# Redesigning a minibinder for NsrR

The target is the HTH-type transcriptional repressor NsrR, from Pseudomonadota.

Target sequence: MQLTQQTDYALRILMYAAAHPERLVNITEIAELYGISRSHLTKIVANLASSQYLESIRGNKGGIRLNKPASEINIGEIIRRFEPLAIVDCMSKTRSCVITPNCKLKHVFFEATDAFLKTFDQYTLADMLNPTLIRQLNP

Starting minibinder: HHHFRFHFRLRSEEDREAYEAIDEYFGDNDDLAAFLWFLWVYAFEDVEEFEAFVEEVAEMSEEDAEAEIERAFDEADAAN

Folding the sequences together gives this model.
Amino acid sequence: MQLTQQTDYALRILMYAAAHPERLVNITEIAELYGISRSHLTKIVANLASSQYLESIRGNKGGIRLNKPASEINIGEIIRRFEPLAIVDCMSKTRSCVITPNCKLKHVFFEATDAFLKTFDQYTLADMLNPTLIRQLNP
Amino acid sequence: HHHFRFHFRLRSEEDREAYEAIDEYFGDNDDLAAFLWFLWVYAFEDVEEFEAFVEEVAEMSEEDAEAEIERAFDEADAAN
């Protein structure tokens, strides 16, 4: 199982911003660190800013920063916002299921998805930071 | 009327003018709209110059507009 690239980068952007709490962060430095285009990165940052996880600030050396404490940013909440977690077509609500509405298999898939999300519900963005990671993101 | 889906915090009259210029020409193109917003944040001090830039790239193909915005970012980075 693999998260989408959008979700992966959303988490990476938030972790980078959380590792630099005392300064604004430039889009270019993040794009260079993760090897992604600025145009792709700006779409993800725009989503995070529109959802009030980041804020953009103009001025001398303008940039982005967290818009709330890292301890208040729930990882499960981020996953739900960015990840389409319909494991099979009948869970997506956009496709008809060839199996009856009382399908036990569909129910098991919902249960598995819920368990996946509940694992991430136990963690905040602050829980993801450790001294080694902070040193790596603050050379 | 449709606007691009991103809701940025507008801290000044100039921010509102920049946002509205982007929305006028790129309201149906979330990717370029976001790209232009962060160009405004990082690279422009004069909203009239930014508005002229938005109008100029709006006449280009999507590919050419993206390349021009990327070039403008590169120029801003070199100045910093």
């Amino acid at each position: 199982m693999q998260l989408t690239q959008q979700t992966d980068y959303a988490l990476r952007i938030l972790m980078y911003a959380a590792a630099h709490p005392e300064r604004l962060v430039n889009i270019t430095e993040i794009a260079e660190l993760y090897g992604i285009s600025r145009s792709h990165l700006t779409k993800i940052v725009a989503n995070l800013a529109s959802s009030q996880y980041l804020e953009s600030i103009r001025g001398n050396k303008g940039g982005i920063r967290l818009n709330k404490p890292a301890s208040e940013i729930n990882i499960g909440e981020i996953i739900r916002r960015f990840e389409p977690l319909a494991i099979v077509d009948c869970m997506s609500k956009t496709r008809s299921c060839v199996i009856t509405p009382n399908c036990k298999l569909k129910h098991v898939f919902f249960e598995a998805t819920d368990a996946f999300l509940k694992t991430f519900d136990q963690y905040t963005l602050a829980d993801m930071l450790n001294p080694t990671l902070i040193r790596q993101l603050n050379p | 009327h449709h606007h691009f889906r991103f809701h940025f915090r507008l801290r000044s009259e100039e921010d509102r003018e920049a946002y509205e210029a982007i929305d006028e020409y790129f309201g149906d193109n979330d990717d370029l709209a976001a790209f232009l917003w962060f160009l405004w944040v990082y690279a422009f001090e004069d909203v009239e110059e930014f508005e002229a830039f938005v109008e100029e790239v709006a006449e280009m193909s999507e590919e050419d507009a993206e390349a021009e915005i990327e070039r403008a970012f590169d120029e801003a980075d070199a100045a910093n």

Every structure and every effect on binding here is a computer prediction, not a measurement.

## 1. W40D and F73D

The first candidate replaces two aromatic binder residues with aspartate: W40 in helix 2, which rests against the target's R58, and F73 in helix 4, which rests against its R38. Predicted binding is greatly diminished, so the starting design remains the incumbent.

No reliable bound arrangement emerges. Aspartate may look like a natural partner for arginine, but it probably cannot replace the broad surface that a ring lays along that long side chain.

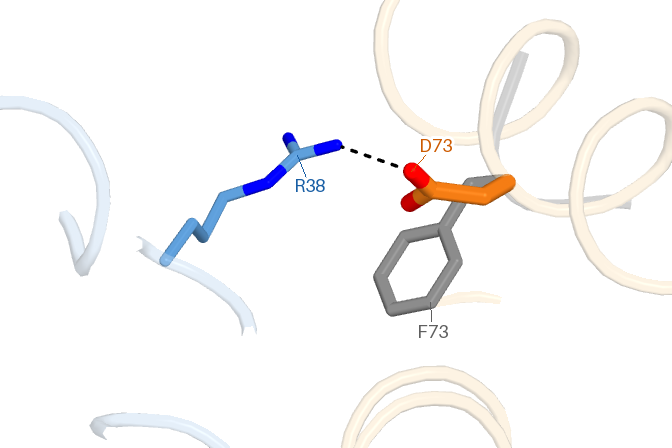
F73D near target R38, with the old binder overlaid on the new pose; the old side chain is gray, the new one orange and the target blue. In every panel, a dashed line is a polar contact in that particular model; the text goes by what most predictions agree on, which may be fewer bonds.

## 2. F35L and V41I

Both changes fall in the binder's helix 2, where F35 touches the target's R38, S39 and T42, and V41 touches its S56 and R58. This candidate is predicted to stick about as well as the incumbent, and neither change is kept.

L35 holds on to S39 and T42 but loses R38, while I41 keeps the valine's partners. Binder E66 also stops packing against target S39. Both replacements are still hydrophobic, which may be why the pair is tolerated.

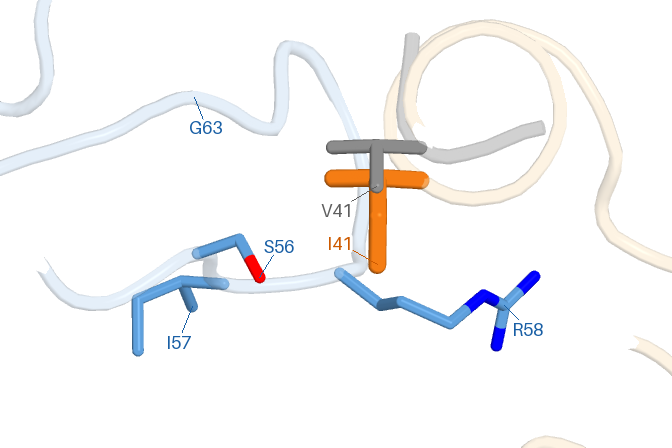
V41I beside target S56, I57, R58 and G63.

## 3. W37S and F44W

The binder's W37, in helix 2, hydrogen-bonds to target S56, and F44, in the following loop, makes a backbone hydrogen bond to target R58. With W37S and F44W, the complex is expected to form far less readily, and the incumbent stays.

The binder cannot be placed with confidence. Serine may leave a hollow where the large ring was, or tryptophan may crowd the loop, but the two effects cannot be separated.

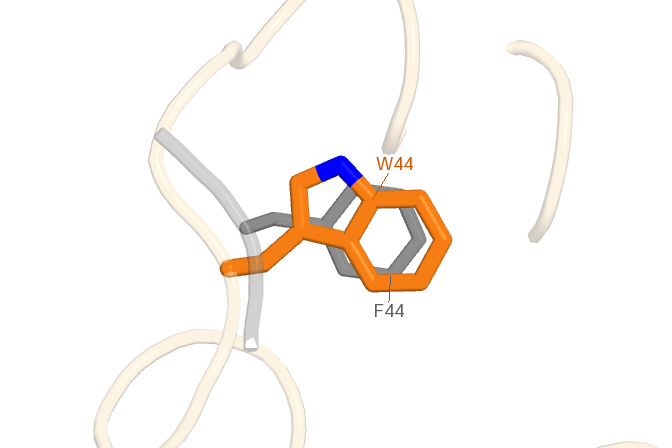
F44W, with the old binder overlaid on the new pose and no target residue near enough to draw.

## 4. D15N and D31S

This candidate removes two negative charges from the binder. D15 in helix 1 only grazes target R58, while D31 in helix 2 lies against target K43 and forms a salt bridge with it. Carrying both changes, the binder is severely impaired in modelled binding and is set aside.

Its position on the target becomes uncertain. A plausible reading is that this surface, rich in lysine and arginine, needs acidic partners in the right places.

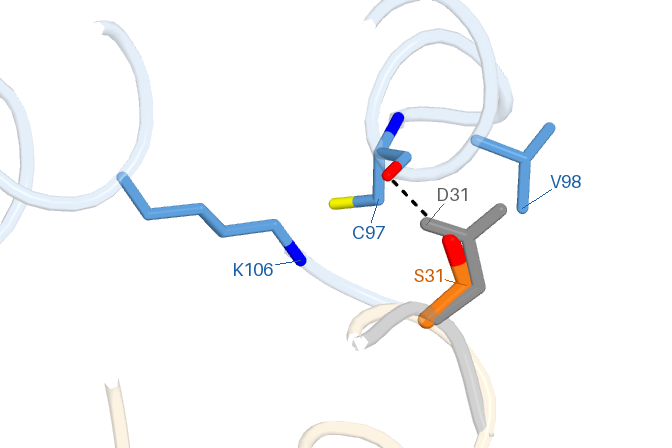
D31S with target C97, V98 and K106, the old binder overlaid on the new pose.

## 5. R5N

R5, in a binder loop, holds its positive charge close to that of target K43, and asparagine makes the position neutral. There is reason to expect that R5N leaves binding neither stronger nor weaker, so the incumbent keeps its arginine.

N5 just brushes target S50. The like charges are no longer paired, but their repulsion apparently costs little to begin with.

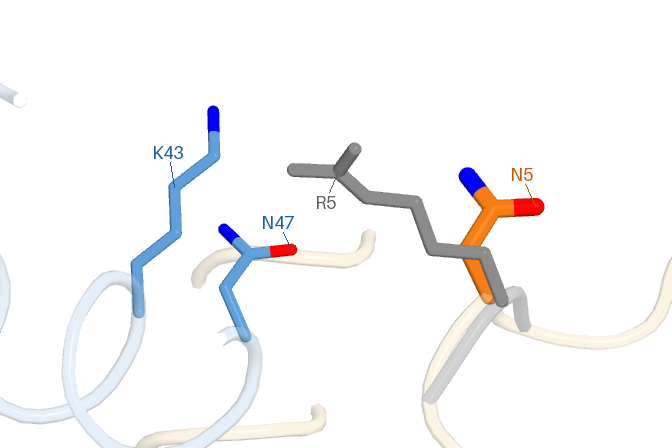
R5N near target K43 and N47.

## 6. F8L and F73Q

Binder loop residue F8 covers A46 and A49 on a target helix, while F73 in helix 4 leans on target R38. With leucine and glutamine in their places, computed binding is sharply diminished, and both changes are dropped.

The prediction offers no trustworthy pose. As in the first candidate, F73 goes along with a second aromatic residue, which suggests that these rings matter without showing which matters more.

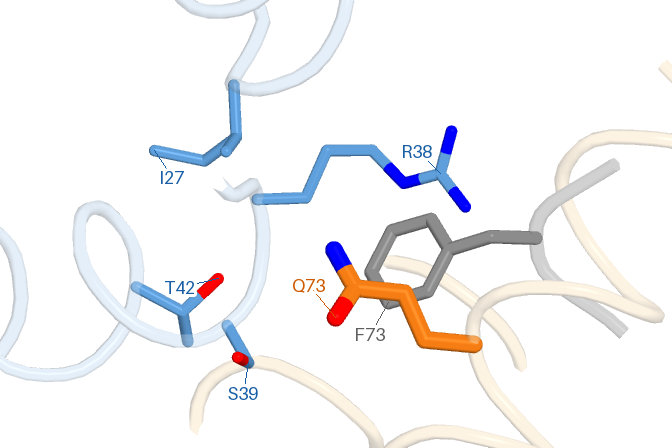
F73Q with target I27, R38, S39 and T42.

## 7. R5G and F6Y

The binder's R5, near target K43, becomes glycine. Its loop neighbor F6, which sits against target A46 and N47, becomes tyrosine. The resulting binder is predicted to hold the target about as well as the incumbent, which stays.

G5 makes no lasting contact, and Y6 keeps both of the phenylalanine's partners. Position 5 again seems permissive, and position 6 appears to have room for a hydroxyl on its ring.

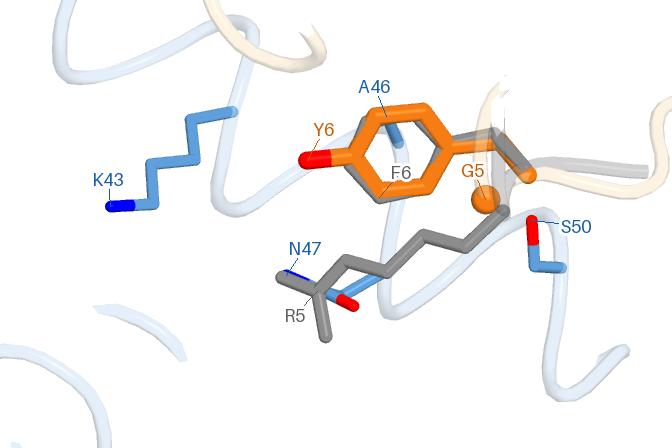
F6Y and R5G alongside target K43, A46, N47 and S50.

## 8. W37T and Y42H

Two side chains in the binder's helix 2 shrink: W37, which hydrogen-bonds to target S56, and Y42, which touches target N26. After these changes, the modelled complex forms much less readily, so neither is adopted.

There is no dependable pose to inspect. This is the second large predicted loss with a small polar residue at position 37. Tryptophan's bulk may support the binding face, though a second change clouds both cases.

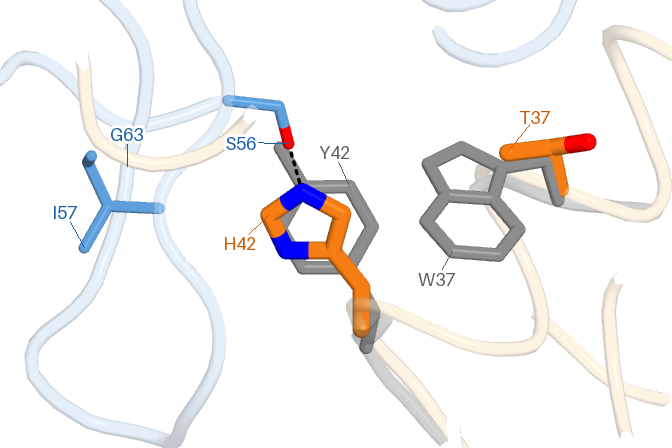
Y42H and W37T with target S56, I57 and G63, the old binder overlaid on the new pose.

## 9. V41I and E56K

V41I returns, at the helix 2 position that touches target S56 and R58. With it comes a charge reversal at E56 in the binder's helix 3, which has no consistent target contact. Carrying the pair, the binder is improved in predicted binding and becomes the incumbent.

I41 now reaches target I57 as well as S56 and R58, K56 stays out of the interface, and binder R5 no longer sits close to target K43. Isoleucine's extra carbon may give a snugger fit. Still, V41I brings no predicted gain alongside F35L, so an indirect contribution from E56K remains possible.

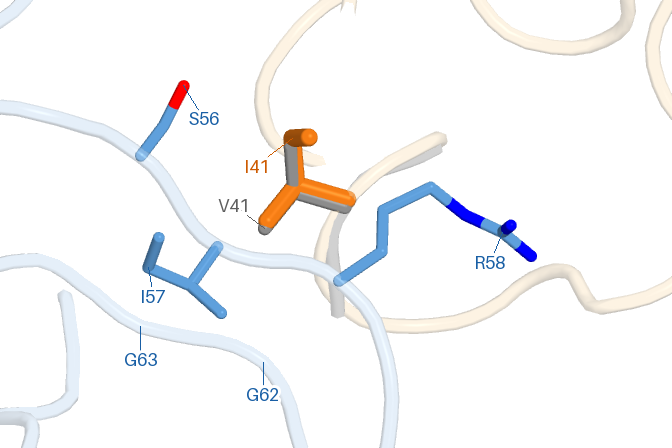
V41I among target S56, I57, R58, G62 and G63.

## 10. F35I and E70D

Binder F35, which spans target R38, S39 and T42, becomes isoleucine. E70 in helix 4, salt-bridged to the same R38, shortens to aspartate. These changes are expected to make binding much weaker, and the incumbent stands.

D70 keeps the salt bridge, while I35 retains S39 and T42 but loses R38. Binder A34 also loses target T42, and binder E66 loses its hydrogen bond and packing with target S39. Leucine at position 35 gives up R38 too, in a candidate with no predicted penalty, so that contact alone is an unlikely explanation. Isoleucine's branching near the backbone, or the shorter acid, may unsettle the neighbors.

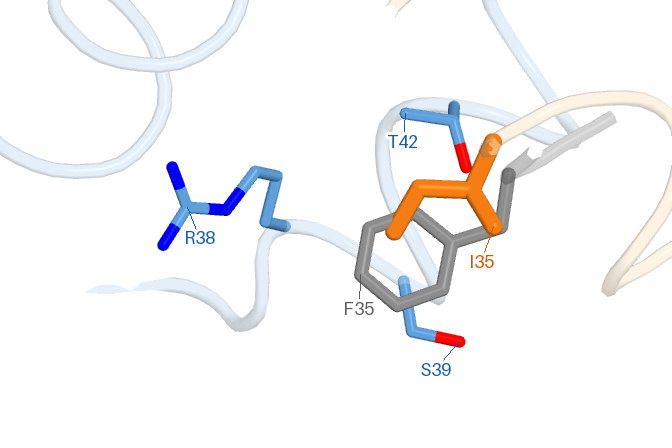
F35I facing target R38, S39 and T42.

## 11. H7R

H7, in a binder loop, makes a backbone hydrogen bond to target S50. In the H7R mutant, predicted binding is preserved at about the same level, and the change is not carried forward.

R7 makes the same bond. Because the contact runs through the backbone, the identity of the side chain probably matters little.

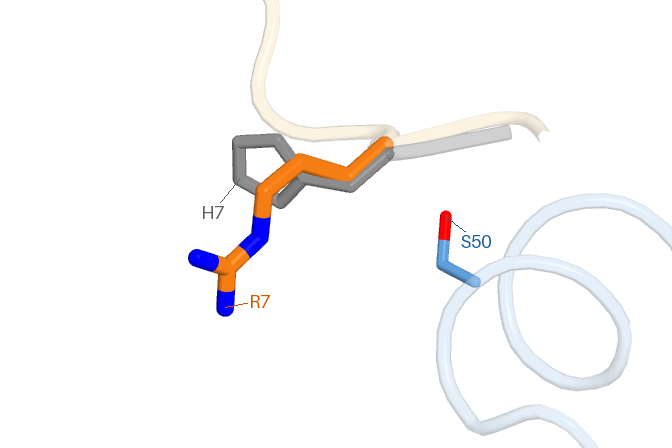
H7R next to target S50.

## 12. A34Q

The small A34 in the binder's helix 2 tucks against target T42, and glutamine is both longer and more polar. The binder bearing A34Q is predicted to stick far worse than the incumbent, so alanine stays.

No convincing docked structure results. This time a single change is responsible, and the likeliest reason is that glutamine does not fit where the binder and target helices come close.

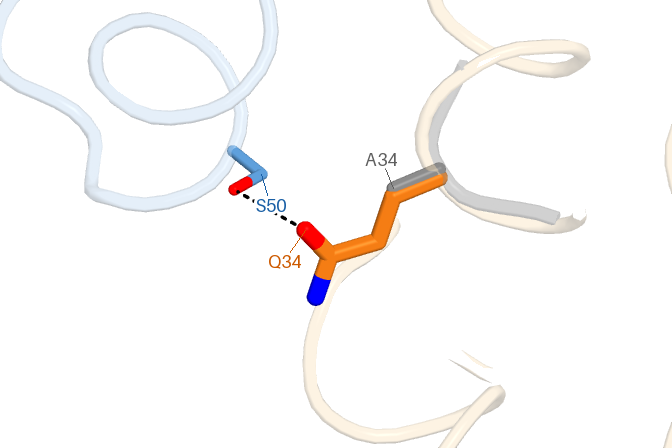
A34Q with target S50, the old binder overlaid on the new pose.

## 13. F8A and R9K

Two adjacent binder loop residues change: F8, which covers target A46 and A49, and R9, which forms a salt bridge with target E55. With F8A and R9K, the complex is computed to form far less readily, and the incumbent is retained.

K9 preserves the salt bridge, but A8 merely skims target S56. Binder F6 also loses target N47, and binder I41 loses target S56. The missing ring is the more likely cause, although F8A is not tested alone.

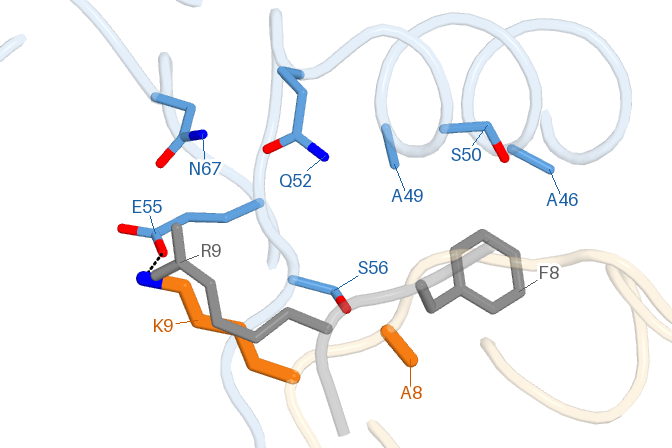
R9K and F8A with target A46, A49, S50, E55, S56 and N67.

## 14. F35Y and I41P

In the binder's helix 2, F35 lies over target R38, S39 and T42, and I41 meets target S56, I57 and R58. Carrying tyrosine and proline there, the binder is heavily impaired in predicted binding, and neither change survives.

The binder shifts on the target. Y35 now meets T42, K43 and A46, while P41 keeps only S56. Binder F38 gains target A49, and binder Y42 gains target G62 and I64, but the binder's F6 and H7 lose their hold on target A46, N47 and S50. Proline may distort the helix, or the added hydroxyl may force a different fit.

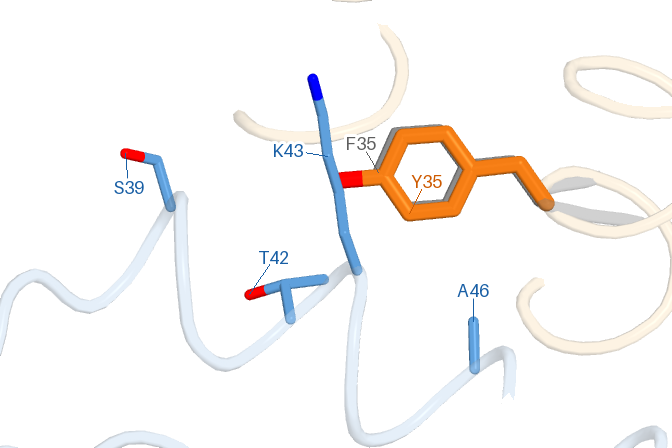
F35Y with target S39, T42, K43 and A46, the old binder overlaid on the new pose.

## 15. D30E and F73W

Two binder side chains grow: D30 in helix 2, in glancing contact with target K43, and F73 in helix 4, resting on target R38. There is reason to expect stronger binding from this pair, and the candidate takes over as incumbent.

E30 remains marginal, whereas W73 spreads across target I27, R38 and T42 and hydrogen-bonds to T28. Binder W40 and E45 gain backbone hydrogen bonds to target R58, while binder F6, F8 and W37 lose contacts with target S50, A49 and S56, respectively. Tryptophan's larger ring and its NH group plausibly explain the gain, though D30E cannot be ruled out.

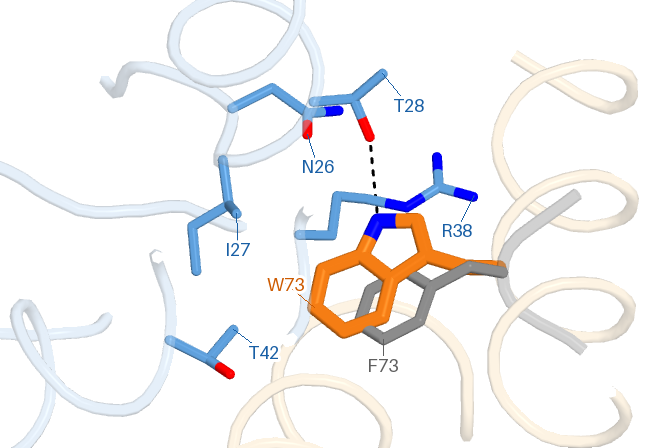
F73W among target N26, I27, T28, R38 and T42.

## 16. Y42V

In the incumbent, Y42 of helix 2 lies against the target's loop residue N26 and hydrogen-bonds to it. Valine removes both ring and hydroxyl. Predicted binding is enhanced, making this mutant the new incumbent.

V42 has only faint contact with target G59 and G62. Binder A34 and D77 stop packing against target T42 and T28, respectively, and binder W40 loses its backbone bond to target R58. The contacts do not explain the improvement.

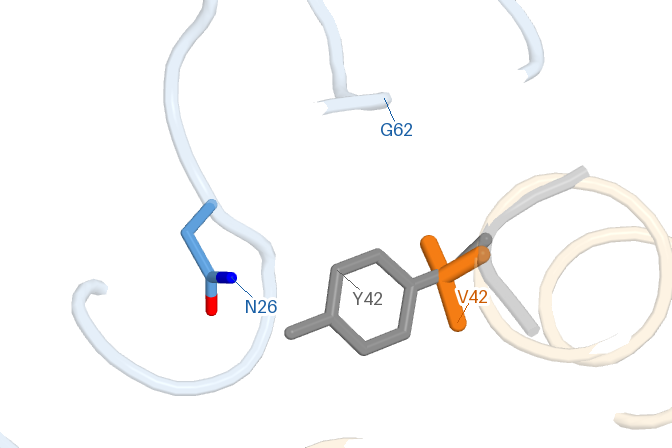
Y42V near target N26 and G62.

## The best design

Candidate 16 is the best overall. It carries D30E, V41I, Y42V, E56K and F73W, has a confidently modelled interface, and is predicted to bind far better than the starting design.

Final sequence: HHHFRFHFRLRSEEDREAYEAIDEYFGDNEDLAAFLWFLWIVAFEDVEEFEAFVEKVAEMSEEDAEAEIERAWDEADAAN

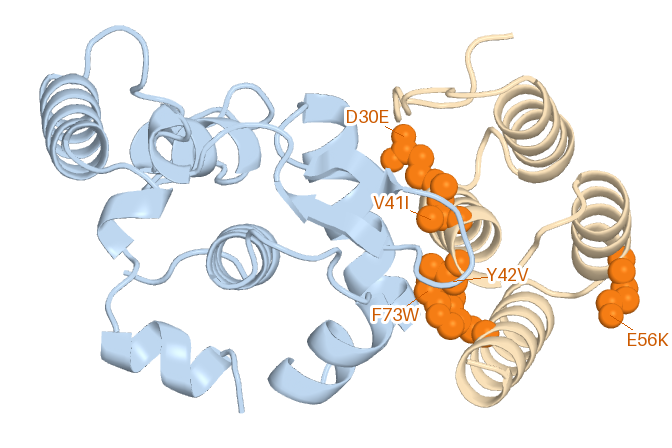
The whole final complex, with the target pale blue, the binder pale orange and side chains that differ from the start as orange spheres.

## What NsrR wants from a binder

The predictions favor aromatic cover along the target helix running from R38 to S50, supplied by the binder's F6, F8, F35, F38 and W73. F38 is never varied, and tyrosine at 6 and leucine at 35 appear tolerated. Nearby, binder W40 and I41 offer nonpolar surface to target R58, with I41 also touching S56. The favored design keeps a bulky W37, a small A34, and valine in place of tyrosine at 42.

Complementary charges surround this patch. Binder E70, D74 and D77 pair with target R38, binder D31 with target K43, and binder E14 and D15 with target R58, while binder R9 and R11 meet target E55. The binder's H7 and F44 add backbone hydrogen bonds, and its E66 hydrogen-bonds to target S39.

The predictions argue against glutamine at binder position 34. Less directly, because the evidence comes from paired changes, they also disfavor stripping the rings from 8, 37, 40 or 73, neutralizing D15 and D31, combining F35I with E70D, and combining F35Y with a proline in helix 2.